The target is shikimate kinase from Bacillaceae, an enzyme of the pathway that makes aromatic amino acids. The site spans several helices and loops, mixing hydrophobic side chains, charged groups and exposed backbone.

Target sequence: MRTIFLIGFMGCGKTTVGRLLAEELGLGFIDTDLEIENKAQKSISRIFLEEGEKRFRELETSLINEIAGKEMVVATGGGAILKEMNRQTMKKTGMVIFLEASEEEIAKRLANDETRPLLAGDKQKEIKERLAARLPLYHAASHTQIPVDGKAPETIVKEIAGWLKQA

The starting design is an 89-residue helical minibinder: MSEASREAEEEARRILREIIERLENGDVGDLRRIWRLMKRLYRVLQENEDVLSERRIKRFERKLGFIYNFLWDLYYAEMSEVQEEEKKQ

The predicted pose of the binder on its target:
Amino acid sequence: MRTIFLIGFMGCGKTTVGRLLAEELGLGFIDTDLEIENKAQKSISRIFLEEGEKRFRELETSLINEIAGKEMVVATGGGAILKEMNRQTMKKTGMVIFLEASEEEIAKRLANDETRPLLAGDKQKEIKERLAARLPLYHAASHTQIPVDGKAPETIVKEIAGWLKQA
Amino acid sequence: MSEASREAEEEARRILREIIERLENGDVGDLRRIWRLMKRLYRVLQENEDVLSERRIKRFERKLGFIYNFLWDLYYAEMSEVQEEEKKQ
């Protein structure tokens, strides 16, 4: 079977859903951010500091190209869909599933001690506007969208598996 | 906990708090400052790896990773511009 790519904004559940989906389908699982860190033997923050964002994006694209066509579930980093080349590779070689979360759901999932101010009050409107600006890219990159608001990861996995049988 | 460990952790938290406050209250013009603060936080962690536990360092690095993803997910165009400008210097 082709590669299964999960895309979506941070906090939408790509890694959790991806691991469970891979288990359900009997496939391997990769989180691209974690795999880049493992190959580089450095955290993403350290790669960015020492080698730059451009280098991180090169590693990300290289990994996507390496994975493309393999029978695996892949949770992508949030920035992967920003490059046209990545969107085209994923859509051409795999099944791309957009885990769609509302701005309210993202804010709820990302709330914690240190990041809550980023998602509170006035920032909620800005986040909504920026997410709306990203939707065309997510839609253009994906074969289907699975709403995640209020759903357990297991429910989302079953919906994805059902869609894959029909696709 | 040693006095050096406590001081290093307090400095890291102080920088992290400033990053979050600037993101909360700043406009696009603050992203260069925020980026430099993120680099400074990382340097503090590196310079104090002998007194901070590996678990503490990884905790801060995870928070940096979160902010990194937040910035590039929401402010990609602006962050790209900041990066281009820093490379020309």

All structures and outcomes here come from computation, not from measurement. Each mutant alters the binder and is compared with the baseline, the best design so far.

Is p.Asp73Gln predicted to improve on the starting design? Yes, and it becomes the baseline. Like the aspartate, this helix 3 glutamine touches the target's Phe9 and Gly78 and hydrogen-bonds to the Met10 backbone. It loses a hydrogen bond to the target's Gly79 but now also rests against Met10. A longer, neutral side chain may suit this partly hydrophobic spot, though contacts shift elsewhere too.

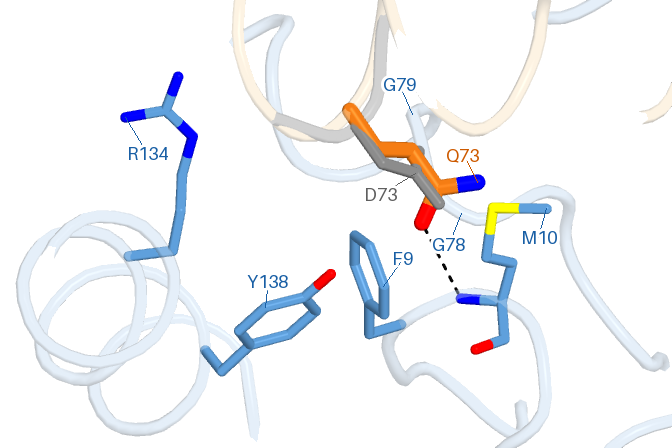
Here p.Asp73Gln appears by the target's Phe9, Met10, Gly78 and Gly79, with the old side chain gray, the new one orange and target residues blue. Here and below, any dashes link polar atoms that lie close in one sampled model; the text goes by what most predictions agree on, which may be fewer bonds.

Could p.Glu49Lys weaken the interaction? Unlikely; predicted binding stays similar, and the baseline stands. The binder's loop glutamate forms a salt bridge with the target's Arg46, whereas lysine finds no lasting partner. That bridge seems dispensable.

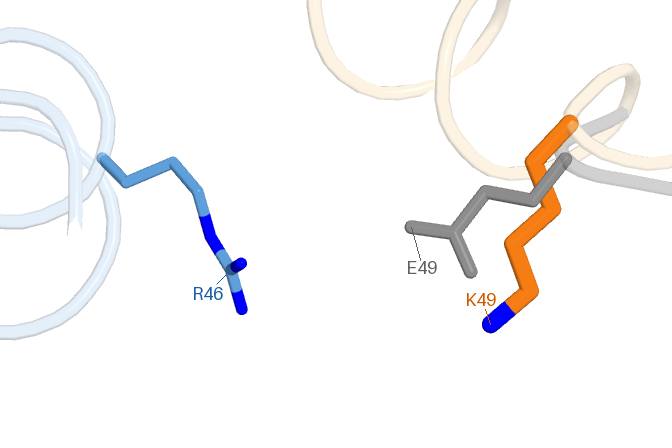
The site of p.Glu49Lys is shown with the target's Arg46.

Would p.Leu23Asp with p.Tyr68Phe bind more weakly or more strongly? Probably neither; the prediction is roughly equal, so neither is kept. In helix 1, Asp23 trades hydrophobic contact with the target's Leu118 for a salt bridge to Lys123, close to the like-charged Asp122. In helix 3, Phe68 meets the target's Ser45, Phe48 and Leu49 just as tyrosine does, suggesting that the hydroxyl adds little.

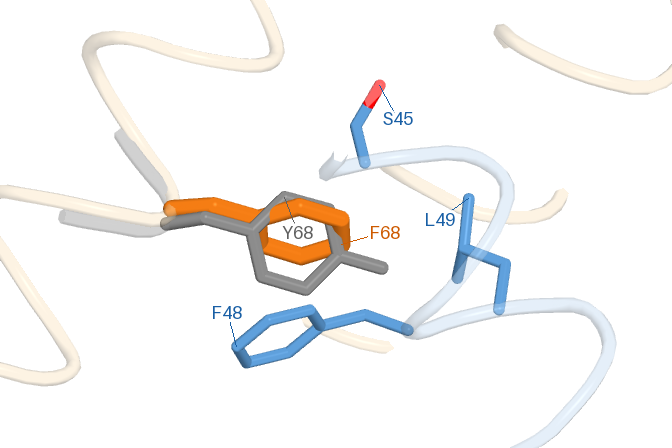
This view shows p.Tyr68Phe with the target's Ser45, Phe48 and Leu49.

After p.Trp72Phe and p.Gln83Glu, is the binder expected to attach better? Yes, and both join the baseline. The smaller ring at 72, in helix 3, keeps contact with the target's Glu53 and adds Phe48. In helix 4, Gln83 only grazes the target, while Glu83 sits against Gly52 and Glu53 and hydrogen-bonds to the Glu53 backbone, despite their like charges. Either mutation could be responsible.

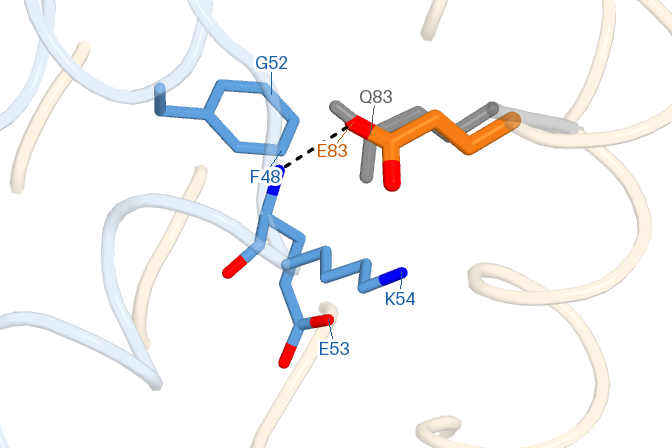
The site of p.Gln83Glu is drawn with the target's Phe48, Gly52, Glu53 and Lys54.

Which way does predicted affinity move with p.Tyr68Leu? Sharply upward, making this the new baseline. The binder's Tyr68 here touches the target's Ile44 and Phe48; leucine lies against Ser45, Phe48 and Leu49, and the binder's Trp35 also reaches Leu49. Aromatic rings at 68 reach those same three residues in earlier models, so the gain may reflect a better fit of the compact, branched side chain.

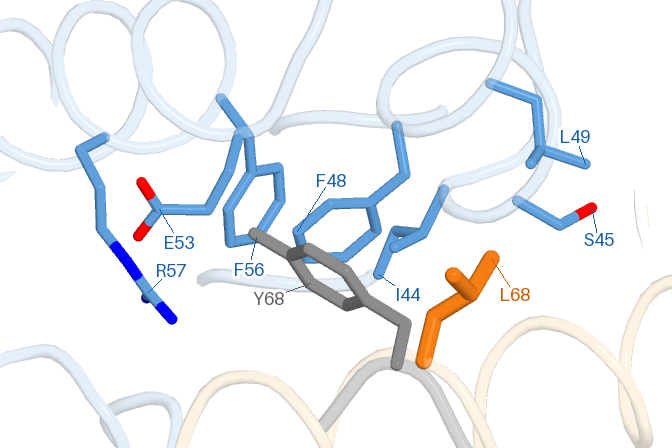
Here p.Tyr68Leu appears among the target's Ile44, Ser45, Phe48 and Leu49.

Is p.Tyr75Arg an improvement on the baseline? No, it is predicted to be a large step backward and is dropped. The binder's loop tyrosine hydrogen-bonds to the target's Glu126 and lies against both Glu126 and Arg130. Arginine gains a salt bridge with Glu126 but brings positive charge beside Arg130. A neutral, polar ring probably suits these oppositely charged neighbours better.

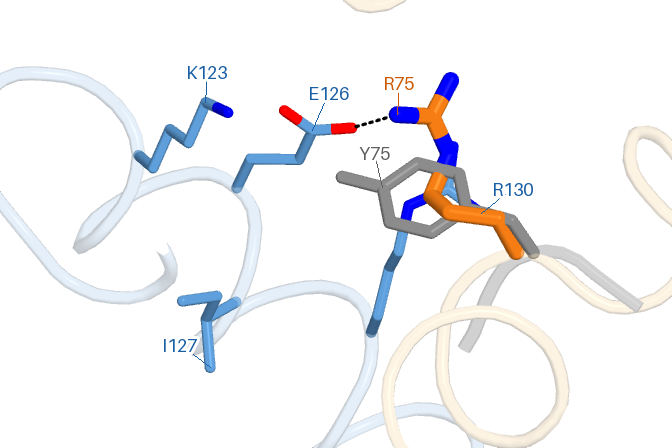
This close-up shows p.Tyr75Arg with the target's Glu126 and Arg130.

Could p.Lys39Arg with p.Phe72Ile weaken the interaction? Yes, predicted binding falls greatly, and both are discarded. In helix 2, Arg39 keeps lysine's hydrogen bond to the backbone of the target's Leu49 but no longer nestles against that residue. Ile72 retains the target's Phe48 and loses Glu53. Both changes thin the packing, and their effects cannot be separated.

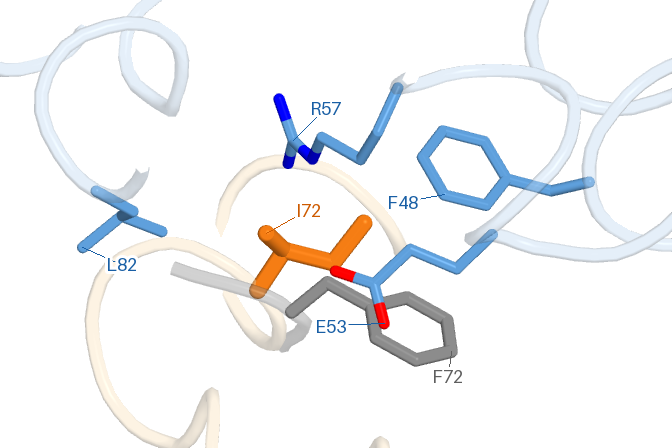
The site of p.Phe72Ile is shown with the target's Phe48 and Glu53.

Would a mutant with p.Leu64Met, p.Phe72Leu and p.Leu74Ile bind more weakly or more strongly? Much more weakly, by prediction, so the baseline holds. All three lie in helix 3. Position 64 only skims the target either way, and Leu72 keeps the target's Phe48 and Glu53. Ile74 exchanges the target's Phe9 for Ile127 while retaining Arg130 and Leu131. Side-chain shape may matter, but these modest shifts do not explain so large a loss.

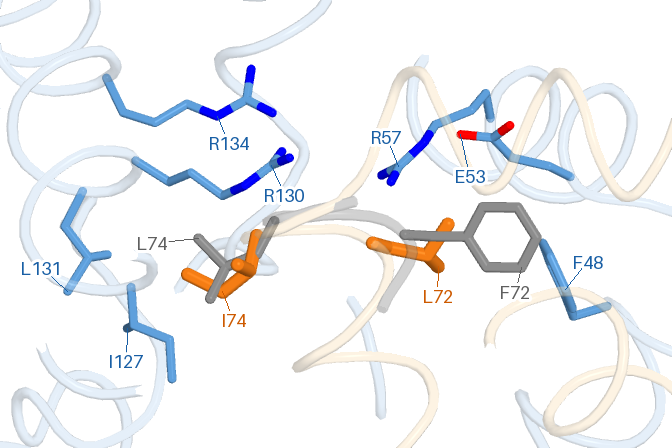
Here p.Leu74Ile and p.Phe72Leu appear with the target's Phe48, Glu53, Ile127, Arg130 and Leu131.

With p.Asn69Leu, p.Ser80Arg and p.Lys87Ala, does the modelled binder attach better? Yes, and all three are carried forward. In helix 3, Asn69 only brushes the target, whereas leucine settles against its hydrophobic Ile44, Phe48 and Phe56. In helix 4, Arg80 forms a salt bridge with the target's Glu53, where serine has no stable contact. Position 87 stays unengaged. The new packing and charge pair are both plausible contributors.

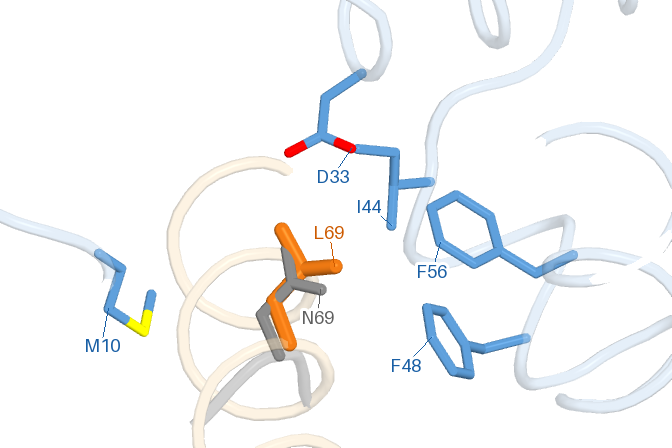
This view shows p.Asn69Leu with the target's Ile44, Phe48 and Phe56.

Where does predicted affinity go with p.Phe66Leu, p.Tyr75Arg and p.Glu83Lys? Steeply downward, and none is kept. In helix 3, Phe66 spans the target's Met10, Leu110, Thr115 and Leu118; leucine reaches only Thr115. Arg75 again sits near the target's Arg130, now without bonding to Glu126, and Lys83 loses the hydrogen bond to the target's Glu53 backbone. Since p.Tyr75Arg is costly alone, it probably contributes here.

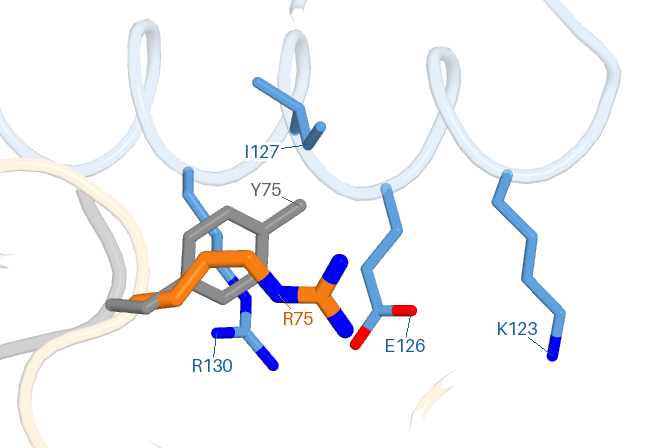
The site of p.Tyr75Arg is drawn with the target's Lys123, Glu126, Ile127 and Arg130.

Does combining p.Gln46His, p.Glu49Arg and p.Arg59Leu improve on the baseline? No, predicted binding is on par, and the baseline stays. The binder's position 46 loses a faint contact with the target's Glu50, and 59 has no lasting contact either way. Arg49 replaces the salt bridge to the target's Arg46 with a like-charge encounter, again suggesting that this pairing matters little.

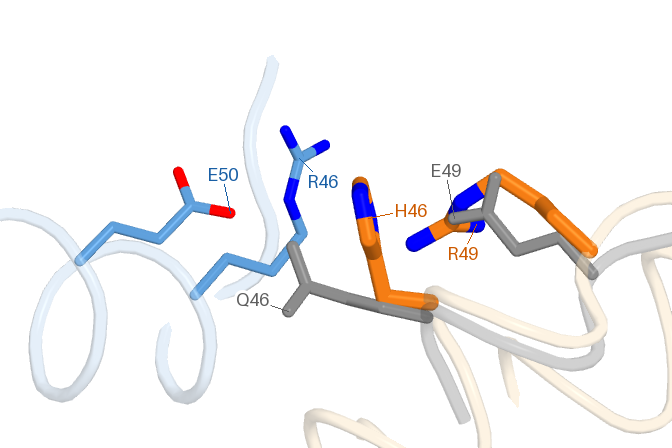
Here p.Glu49Arg and p.Gln46His appear with the target's Arg46 and Glu50.

Could p.Leu23Val, p.Phe70Leu and p.Tyr75Glu together weaken the interaction? Yes, weaker binding is predicted, and they are set aside. Val23 keeps the target's Leu118 and adds Lys123. In helix 3, Phe70 touches the target's Phe9, Met10, Leu118, Leu119 and Ile127, but leucine retains only Leu118. Glu75 pairs with the target's Lys123, yet gives up tyrosine's contacts and sits near negative Glu126. Losing either ring could account for the decline.

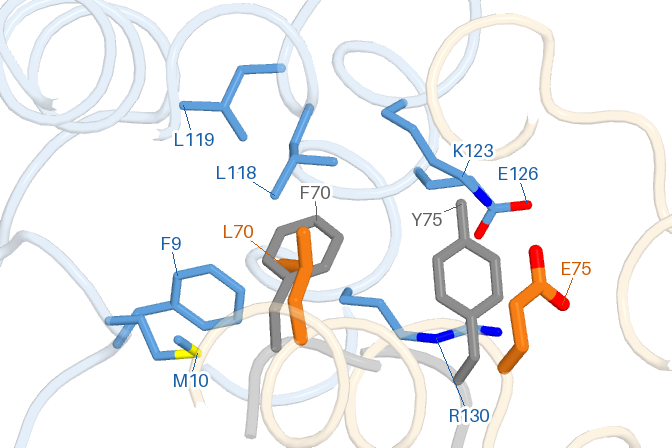
This close-up shows p.Phe70Leu and p.Tyr75Glu with the target's Phe9, Met10, Leu118, Lys123 and Glu126.

Would p.Leu23Tyr with p.Phe66Leu and p.Glu83Lys bind more weakly or more strongly? More weakly, the prediction says, so none is adopted. Tyr23 keeps the target's Leu118 and gains contact and a backbone hydrogen bond with Lys123. However, Leu66 loses the target's Leu110 and Leu118, and Lys83 again lacks the bond to its Glu53 backbone. These losses presumably outweigh any gain.

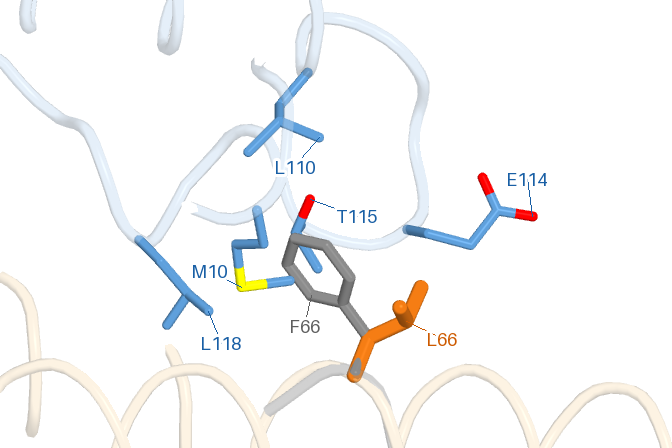
The site of p.Phe66Leu is shown with the target's Met10, Leu110, Thr115 and Leu118.

After p.Arg22Lys, p.Leu68Lys and p.Arg80Gln, is the binder expected to attach better? No, far less well, and the baseline remains. Position 22 has no stable target contact before or after. Lys68 keeps the target's Phe48 but loses Ser45 and Leu49, while Gln80 gives up the salt bridge with its Glu53. A charge on that hydrophobic patch is probably costly, though the lost bridge may share the blame.

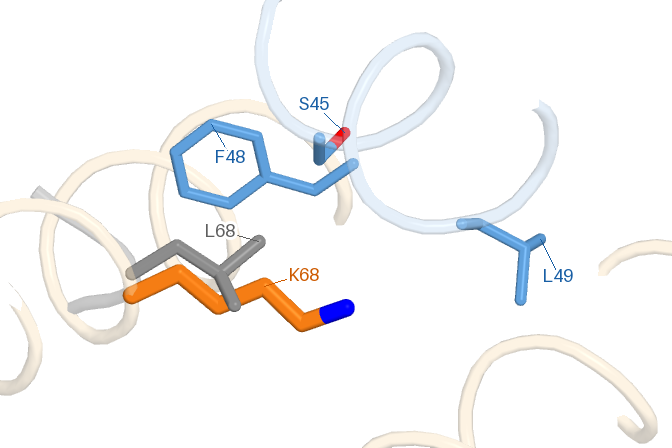
Here p.Leu68Lys appears with the target's Ser45, Phe48 and Leu49.

Which way does predicted affinity move with p.Glu54Pro? It stays about level, and the mutation is not retained. Neither side chain at this helix 3 position engages the target. Proline often disrupts helices, but it seems tolerated here.

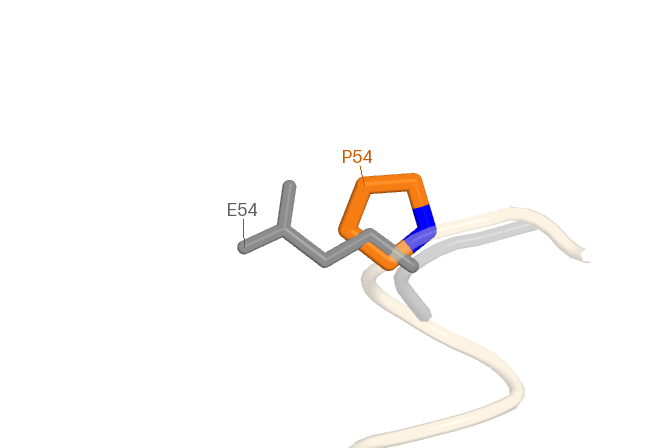
This view shows p.Glu54Pro, with no target residue close enough to be drawn.

The best design carries p.Tyr68Leu, p.Asn69Leu, p.Trp72Phe, p.Asp73Gln, p.Ser80Arg, p.Gln83Glu and p.Lys87Ala. It is predicted to bind far better than the starting design, with a confidently modelled interface.

Its sequence is: MSEASREAEEEARRILREIIERLENGDVGDLRRIWRLMKRLYRVLQENEDVLSERRIKRFERKLGFILLFLFQLYYAEMREVEEEEAKQ

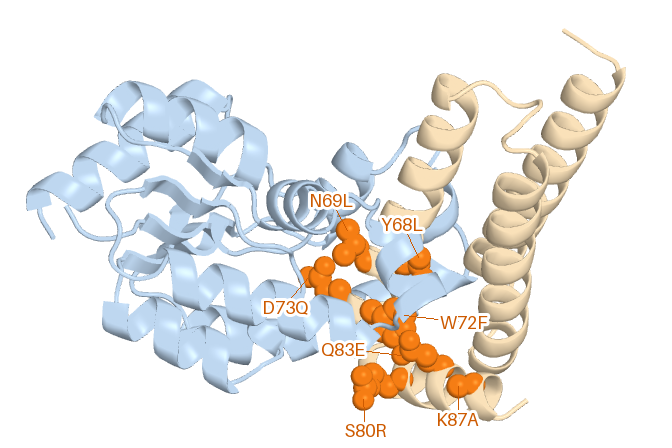
The whole complex shows the target in pale blue and the binder in pale orange, with side chains that differ from the start as orange spheres.

For this target, the predictions favor a largely hydrophobic face on binder helix 3. Leu68, Leu69 and Phe72 cover the patch around the target's Phe48, with leucine at 68 giving the largest gain from a lone mutation. Phe66, Phe70 and Leu74 cover the surface running from the target's Phe9 and Met10 to Leu118 and Leu131. Nearby, the binder does best with neutral glutamine at 73 and with tyrosine at 75, beside the target's Glu126 and Arg130. Its Arg80 and Glu83 engage the side chain and backbone of the target's Glu53, respectively, though neither is tested alone.

The predictions argue most directly against arginine at binder position 75. On the weaker evidence of combined mutations, they also disfavor glutamate there, lysine at 68 or 83, and aliphatic replacements for the rings at 66, 70 and 72. Binder positions 49 and 54 appear tolerant, and a salt bridge alone is no guarantee of stronger predicted binding.